# Interface edits in a minibinder against a RelE/ParE family toxin

The target was a type II toxin-antitoxin system RelE/ParE family toxin from a Caldilineaceae bacterium.

Target sequence: MFRLAWSKEVLNYLKDNQGLINQLELAFADLRQSSSGLPPYGIVDEGIGADHYIWRIHGHAILIRKGVDHGHPKLWSEAIKPIAPDFFE

Starting binder sequence: SIEYVIVNKIREIDGKVIVTKMLVSYEEFKKLLKENPDEYHPAAIIYEDGEIDYDNTDYLMLKVRKDFNSKERKKLDKSYKRNKKLLKKQ

Here is the predicted structure of the unmutated complex.
Amino acid sequence: MFRLAWSKEVLNYLKDNQGLINQLELAFADLRQSSSGLPPYGIVDEGIGADHYIWRIHGHAILIRKGVDHGHPKLWSEAIKPIAPDFFE
Amino acid sequence: SIEYVIVNKIREIDGKVIVTKMLVSYEEFKKLLKENPDEYHPAAIIYEDGEIDYDNTDYLMLKVRKDFNSKERKKLDKSYKRNKKLLKKQ
Repeated sequence: MFRLAWSKEVLNYLKDNQGLINQLELAFADLRQSSSGLPPYGIVDEGIGADHYIWRIHGHAILIRKGVDHGHPKLWSEAIKPIAPDFFE
Repeated sequence: SIEYVIVNKIREIDGKVIVTKMLVSYEEFKKLLKENPDEYHPAAIIYEDGEIDYDNTDYLMLKVRKDFNSKERKKLDKSYKRNKKLLKKQ
């Protein structure tokens, strides 16, 4: 099972967006139990770097780094931003 | 050291238990428990480095308890036990 961390940027965003907390806790519970450390659902973009991916869920894009910390698999959520609606371009 | 707590906010509406999650500072968590111990139950600890700990919420409560007087501790202990049972039924 993966250990999880949220960056200061992610935590600051969530303080101002409390309605997202429950949705993310449920999503990250599923993510941390994955064997690969990749999300079991949502849109995942792996083409941004060696150990990073973007997880698009609940109207947000979350930048995640997968790695090892003190011998334990870990996922860092490094950034989060809302996804612009497509009809605004 | 502890920076934030993810908290289950517990409400009873029409005989149903409704739980919503909140992200609060450690100091706000203590204040919430002093004011309304029946309404709040810890779900996770977030440390200063951002790491999330789901496993040590009992230890968190022992640490918080040190800042409470005798009367407050009795209330807190009763509420914590009640809320653990309540949340296990889900």

All structures and binding changes described here were predicted by computation, and none was measured.

## The binder's second and fourth strands

With glutamine in place of Lys21 and threonine in place of Leu23 in the binder, the modelled complex appeared far less stable than that of the parent (the best design so far, here the starting one). Lys21 had formed a salt bridge with target Glu25, and Leu23 had rested against target Leu11, Leu14 and Ile21. No reliable binding mode emerged, perhaps because small, polar threonine covered that hydrophobic patch poorly.

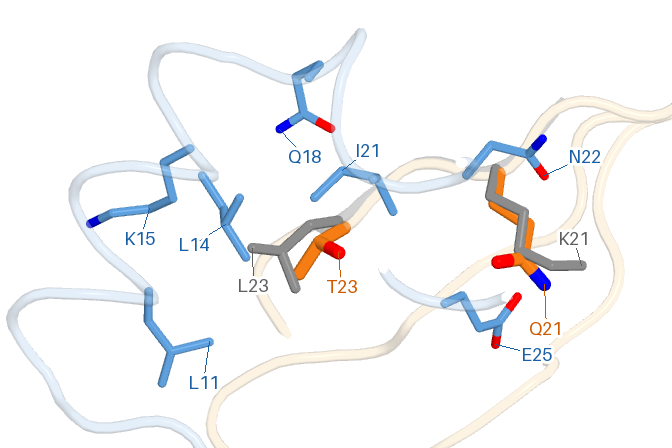
Binder Gln21 and Thr23 (orange) overlaid on the parent pose, with the old side chains gray and target residues, including Leu11, Ile21 and Glu25, blue. The close-ups each come from a single predicted structure, whose polar contacts are dashed; a bond that most other predictions lack is treated as absent in the text.

A design with phenylalanine in place of His41 and leucine in place of Ile52 was expected to bind about as tightly as the parent, which was retained. Position 41 made no lasting contact in either form. Leu52 kept the backbone hydrogen bond to target Leu4 and the packing against Leu4 and Trp6, and added target Ala5, while binder Leu23 lost target Leu11.

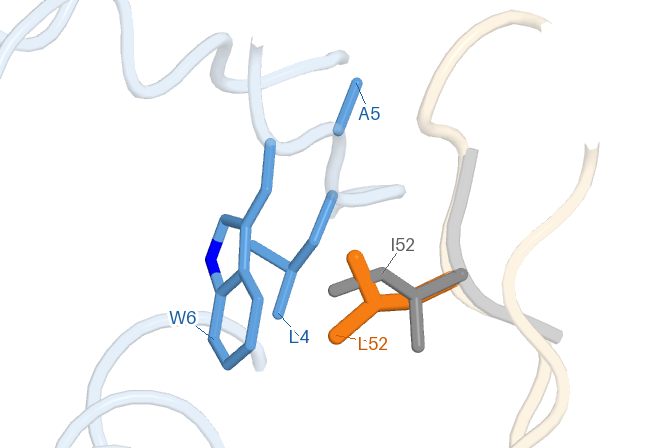
Leucine in place of binder Ile52, beside target Leu4, Ala5 and Trp6.

Tryptophan in place of Ile52 gave a large loss of predicted affinity. The binder could no longer be placed with confidence, suggesting that the site beside target Leu4 and Trp6 accepted either aliphatic isomer but not a bulky indole.

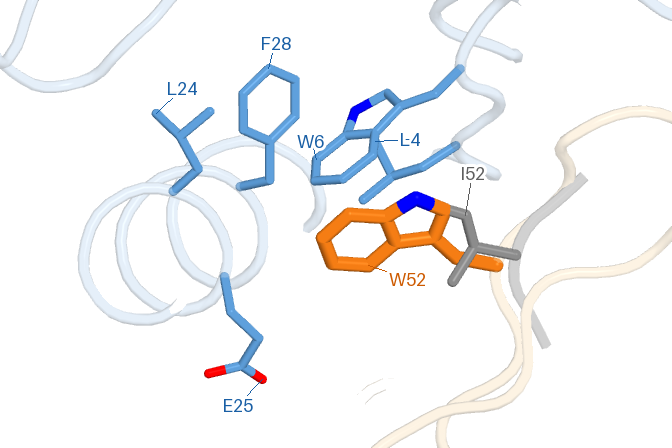
Tryptophan in place of binder Ile52, with target Leu4, Trp6 and Phe28.

Tryptophan in place of both Leu23 and Glu51 was predicted to reduce affinity sharply. In the parent, Glu51 had paired with target Lys74, close to the like-charged target Asp69. Loss of that pair or crowding at position 23 may have contributed, but the pose was too uncertain to tell.

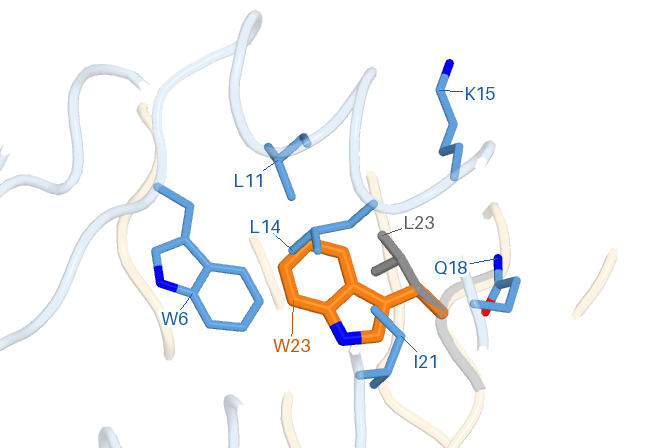
Tryptophan in place of binder Leu23, overlaid on the parent pose near target Leu11, Leu14 and Ile21.

Alanine in place of Lys21, with lysine in place of Glu35, likely favored complex formation in the model. Ala21 gave up the salt bridge to target Glu25 but stayed against target Asn22, gaining a hydrogen bond through the backbone, and binder Ile6 now reached Glu25. Position 35 made no steady contact, so a closer fit around alanine was the simpler, though unproven, explanation. This design became the parent.

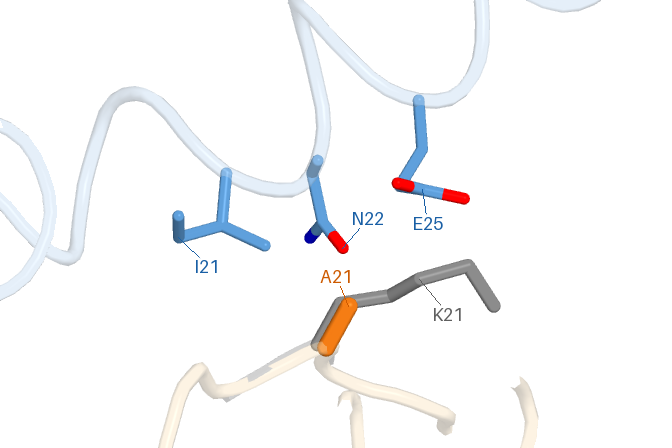
Alanine in place of binder Lys21, beside target Ile21, Asn22 and Glu25.

## The charged rim and neighboring strands

Glutamine in place of Glu3 with asparagine in place of Tyr54 made predicted binding far weaker than the parent's. Gln3 lost the salt bridge to target Lys8. Asn54 hydrogen-bonded to target Arg32 but lacked the ring that had lain against target Leu4 and Arg32, and binder Leu23 lost contact with target Leu11 and Ile21.

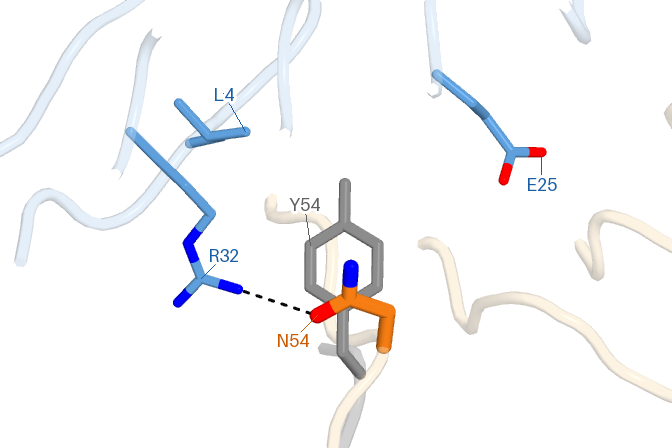
Asparagine in place of binder Tyr54, with target Leu4, Glu25 and Arg32.

Carrying arginine in place of Glu3 and isoleucine in place of Ala21, the binder appeared to form a much less stable modelled complex. Arg3 set a positive charge beside target Lys8, presumably turning attraction into repulsion. The isoleucine touched target Ile21 and Asn22 without alanine's hydrogen bond, and the bonds from binder Tyr4 to target Lys15 and binder Glu48 to target Lys8 also disappeared.

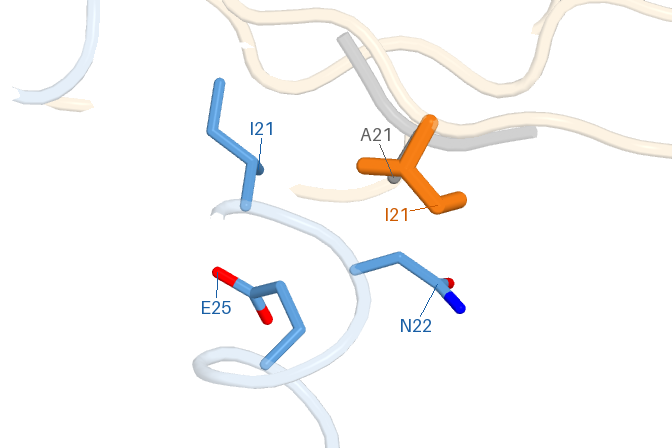
Isoleucine in place of binder Ala21, beside target Ile21, Asn22 and Glu25.

The design with arginine in place of Tyr54 was expected to bind more weakly than the parent. Arg54 lay against target Glu25 instead of Leu4 and brought a like charge near target Arg32. A new salt bridge from binder Asp55 to Arg32 apparently did not make up for the repulsion and lost aromatic packing.

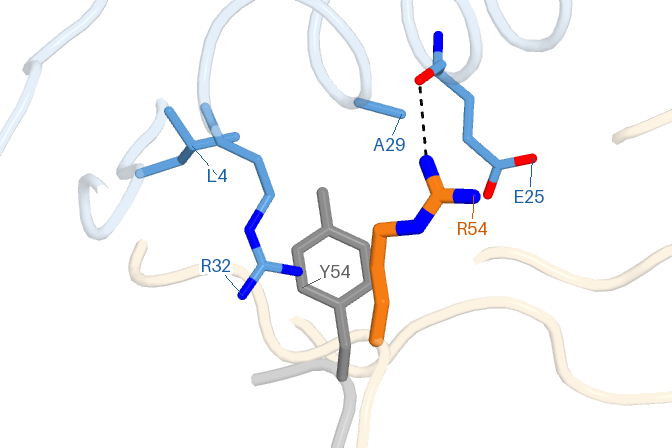
Arginine in place of binder Tyr54, with target Leu4, Glu25 and Arg32.

Tyrosine in place of Glu3 with leucine in place of Met22 left predicted affinity roughly level, and neither edit was kept. Tyr3 traded the salt bridge with target Lys8 for packing against target Leu11, which may have compensated, while position 22 remained peripheral. Among other shifts, binder Asp55 paired with target Arg32 and binder Ile46 lost target Leu11.

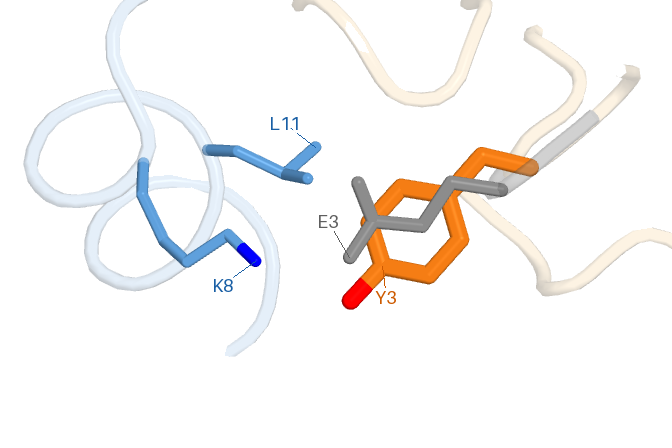
Tyrosine in place of binder Glu3, beside target Lys8 and Leu11.

Lysine in place of Met22 with arginine in place of Glu48 was predicted to reduce affinity greatly. Met22 had only grazed the target, whereas Glu48 had made a backbone hydrogen bond with target Lys8. Added positive charge near that lysine was a plausible cause, although no dependable pose was available to confirm it.

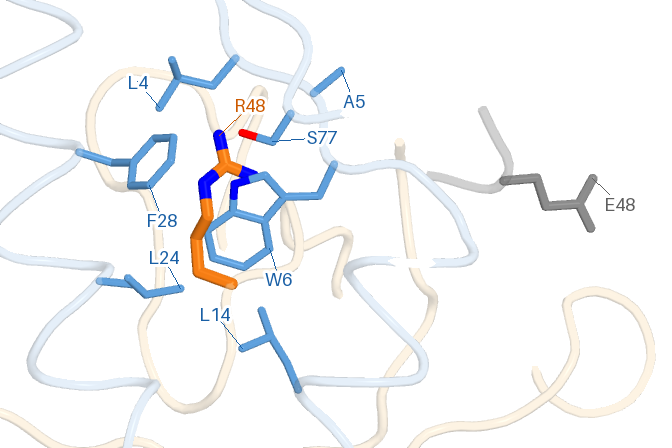
Arginine in place of binder Glu48, overlaid on the parent pose, with target Leu4, Ala5 and Trp6 among the residues drawn.

## The hydrophobic center and its borders

Glutamine in place of Ala21 with valine in place of Ile52 likely disfavored complex formation, according to the prediction. Gln21 reached target Glu25 but lost the hydrogen bond to target Asn22, and binder Leu23 lost target Leu11. The shorter Val52 kept isoleucine's partners, and binder Tyr54 gained a hydrogen bond to Glu25, so the contacts gave no single explanation.

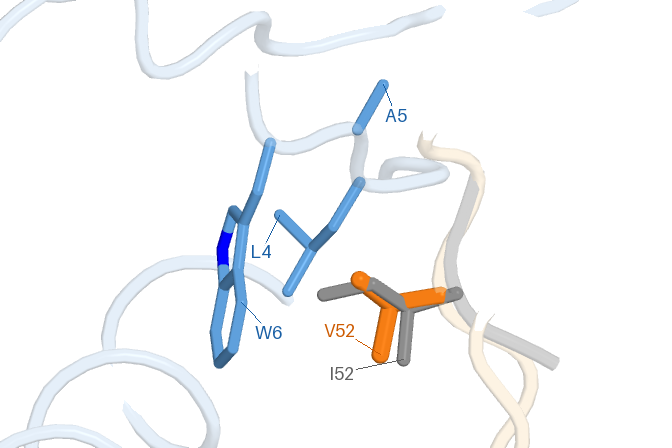
Valine in place of binder Ile52, beside target Leu4, Ala5 and Trp6.

Against the parent, computed binding with isoleucine in place of Leu23 and alanine in place of Glu48 was far weaker. Ile23 kept target Gln18 and Ile21 and gained Trp6, but left target Leu11, Leu14 and Lys15, possibly because branching near the backbone altered its reach. Ala48 also lost the hydrogen bond with target Lys8.

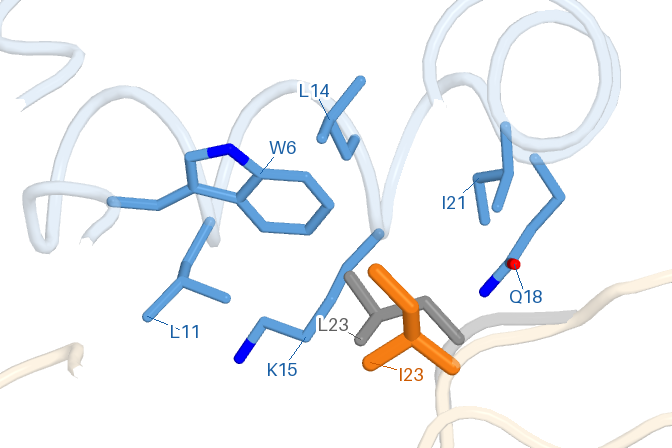
Isoleucine in place of binder Leu23, with target Trp6, Leu11, Leu14 and Ile21.

With proline in place of binder Glu3 and glutamate in place of Met22, the predicted complex appeared far less stable. Glu22, like methionine, only brushed target Gln18 and Ile21. Target Lys8 lost its links to both binder positions 3 and 48, and proline, lacking an amide hydrogen, may also have disturbed the first strand.

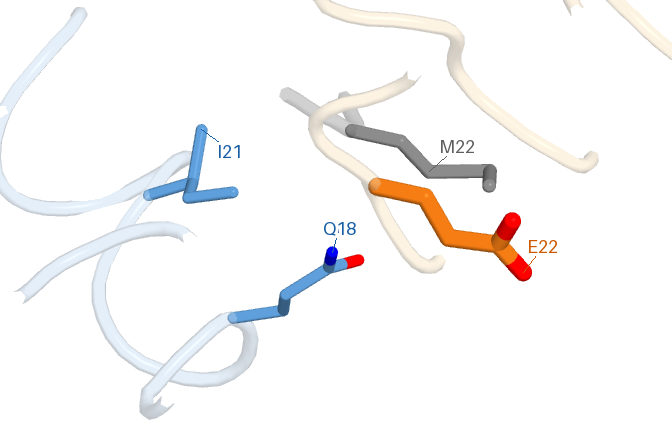
Glutamate in place of binder Met22, near target Gln18 and Ile21.

## The binder's sheet and outlying positions

A design with threonine in place of Ala43 was expected to bind more tightly, and it became the parent. Alanine had made no steady contact, whereas threonine lightly touched target Glu25, and binder Ala21 gained target Ile21. The hydroxyl plausibly offered a compact polar partner to the glutamate's carboxylate.

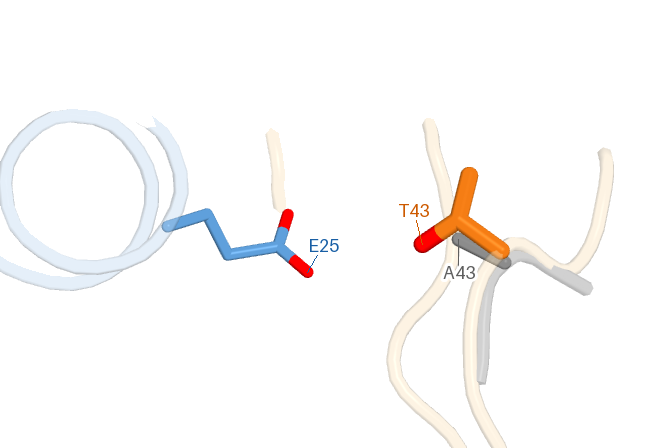
Threonine in place of binder Ala43, beside target Glu25.

Lysine in place of Arg11 with leucine in place of Thr57 gave a gain in predicted affinity, and both edits were carried forward. Neither position touched the target consistently before or after, so contacts did not explain the result. Leucine's greater helix propensity might have steadied the binder's second helix.

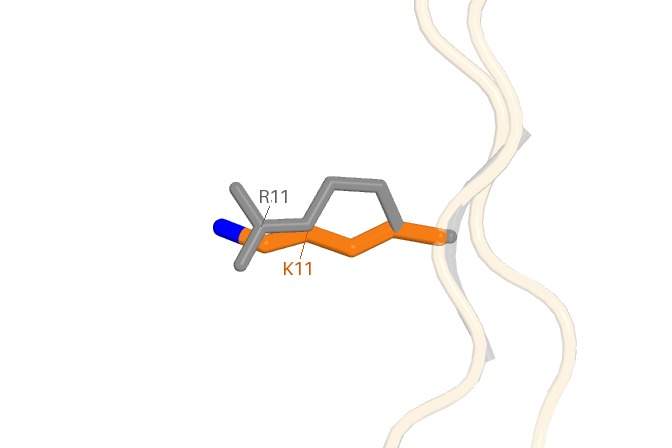
Lysine in place of binder Arg11, with no target residue near enough to be drawn.

Valine in place of Glu3 with lysine in place of Ala21 was predicted to reduce affinity markedly. Val3 lost the salt bridge to target Lys8 and found no substitute. The restored Lys21 lay against target Asn22 and Glu25, giving up target Ile21 without recovering its original salt bridge.

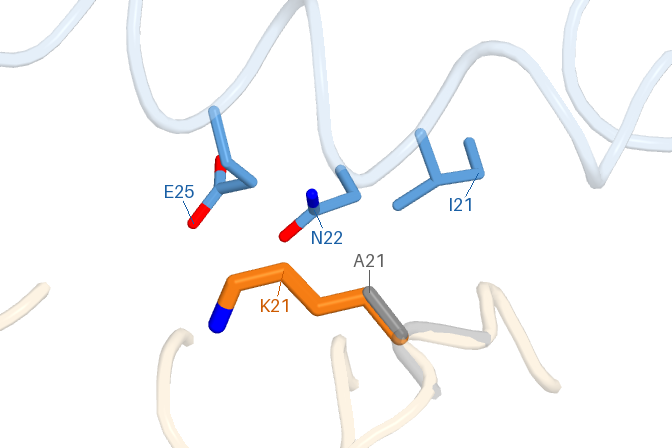
Lysine in place of binder Ala21, beside target Ile21, Asn22 and Glu25.

Valine in place of Ala21 with glutamine in place of Ile46 likely disfavored the modelled complex strongly, leaving no well-defined pose. Ile46 had covered target Trp6 and Leu11, where burying a polar amide would probably be costly. Valine also added bulk where alanine had met target Ile21 and Asn22.

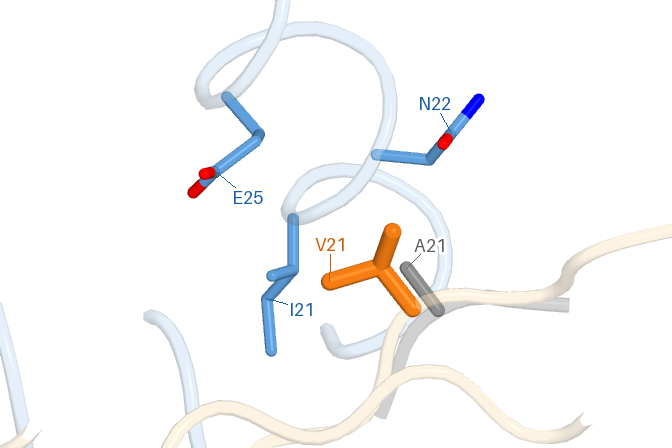
Valine in place of binder Ala21, with target Ile21, Asn22 and Glu25.

With tryptophan in place of Tyr4 and alanine in place of Leu23, predicted binding was far weaker than the parent's. Tyr4 had lain against target Leu11 and Lys15 and hydrogen-bonded to the latter. The new pose was unreliable, but the larger ring may have fitted poorly, and alanine probably left the neighboring hydrophobic patch underfilled.

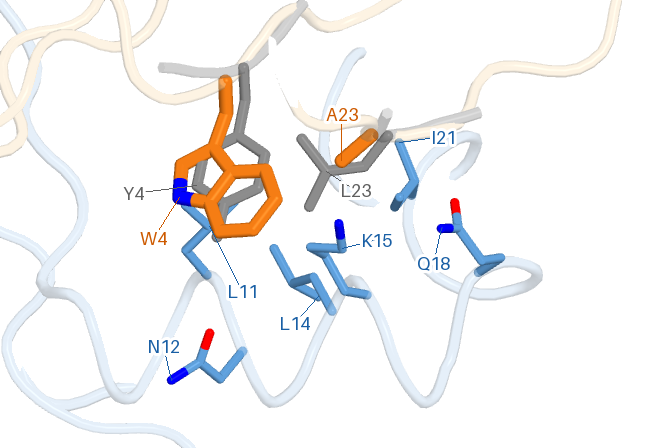
Tryptophan in place of binder Tyr4 and alanine in place of Leu23, with target Leu11, Leu14, Lys15 and Ile21.

## The interface as a whole

The best design carried Lys11, Ala21, Lys35, Thr43 and Leu57 and was predicted to bind far better than the starting binder. Its interface was modelled confidently and included a hydrogen bond from Thr43 to target Glu25.

Final binder sequence: SIEYVIVNKIKEIDGKVIVTAMLVSYEEFKKLLKKNPDEYHPTAIIYEDGEIDYDNLDYLMLKVRKDFNSKERKKLDKSYKRNKKLLKKQ

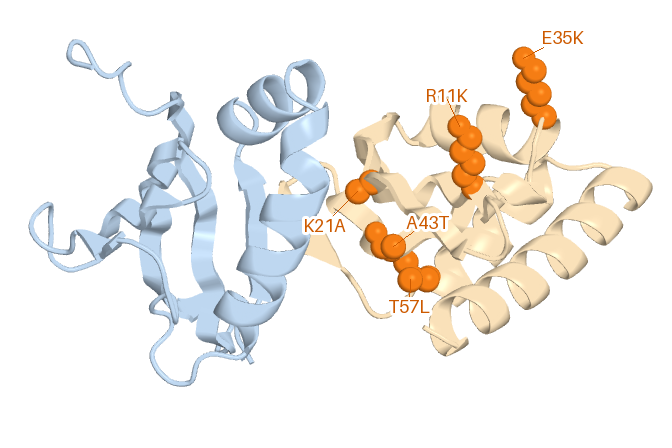
The final complex, with the target pale blue, the binder pale orange and side chains differing from the start as orange spheres.

The predictions favored a center of medium-sized aliphatic binder residues: Leu23 against target Leu11, Leu14, Lys15 and Ile21, Ile6 and Ile46 against target Trp6, and isoleucine or leucine at 52. Backbone hydrogen bonds joined binder Gly50 and Ile52 to target Trp6 and Leu4. At the rim, the favored binder had Tyr4 at target Lys15, Tyr54 at target Leu4 and Arg32, and Glu3 and Glu48 at target Lys8, although tyrosine at 3 was tolerated in one pairing. Near target Asn22 and Glu25, small residues fared best, namely alanine at binder position 21 and a hydroxyl-bearing threonine at 43.

The predictions disfavored tryptophan at binder position 52 and arginine at 54, each tested alone. Paired edits argued, less directly, against replacing Leu23, enlarging Ala21, making position 46 polar, placing positive charge near target Lys8, or removing that lysine's salt bridge without a substitute contact.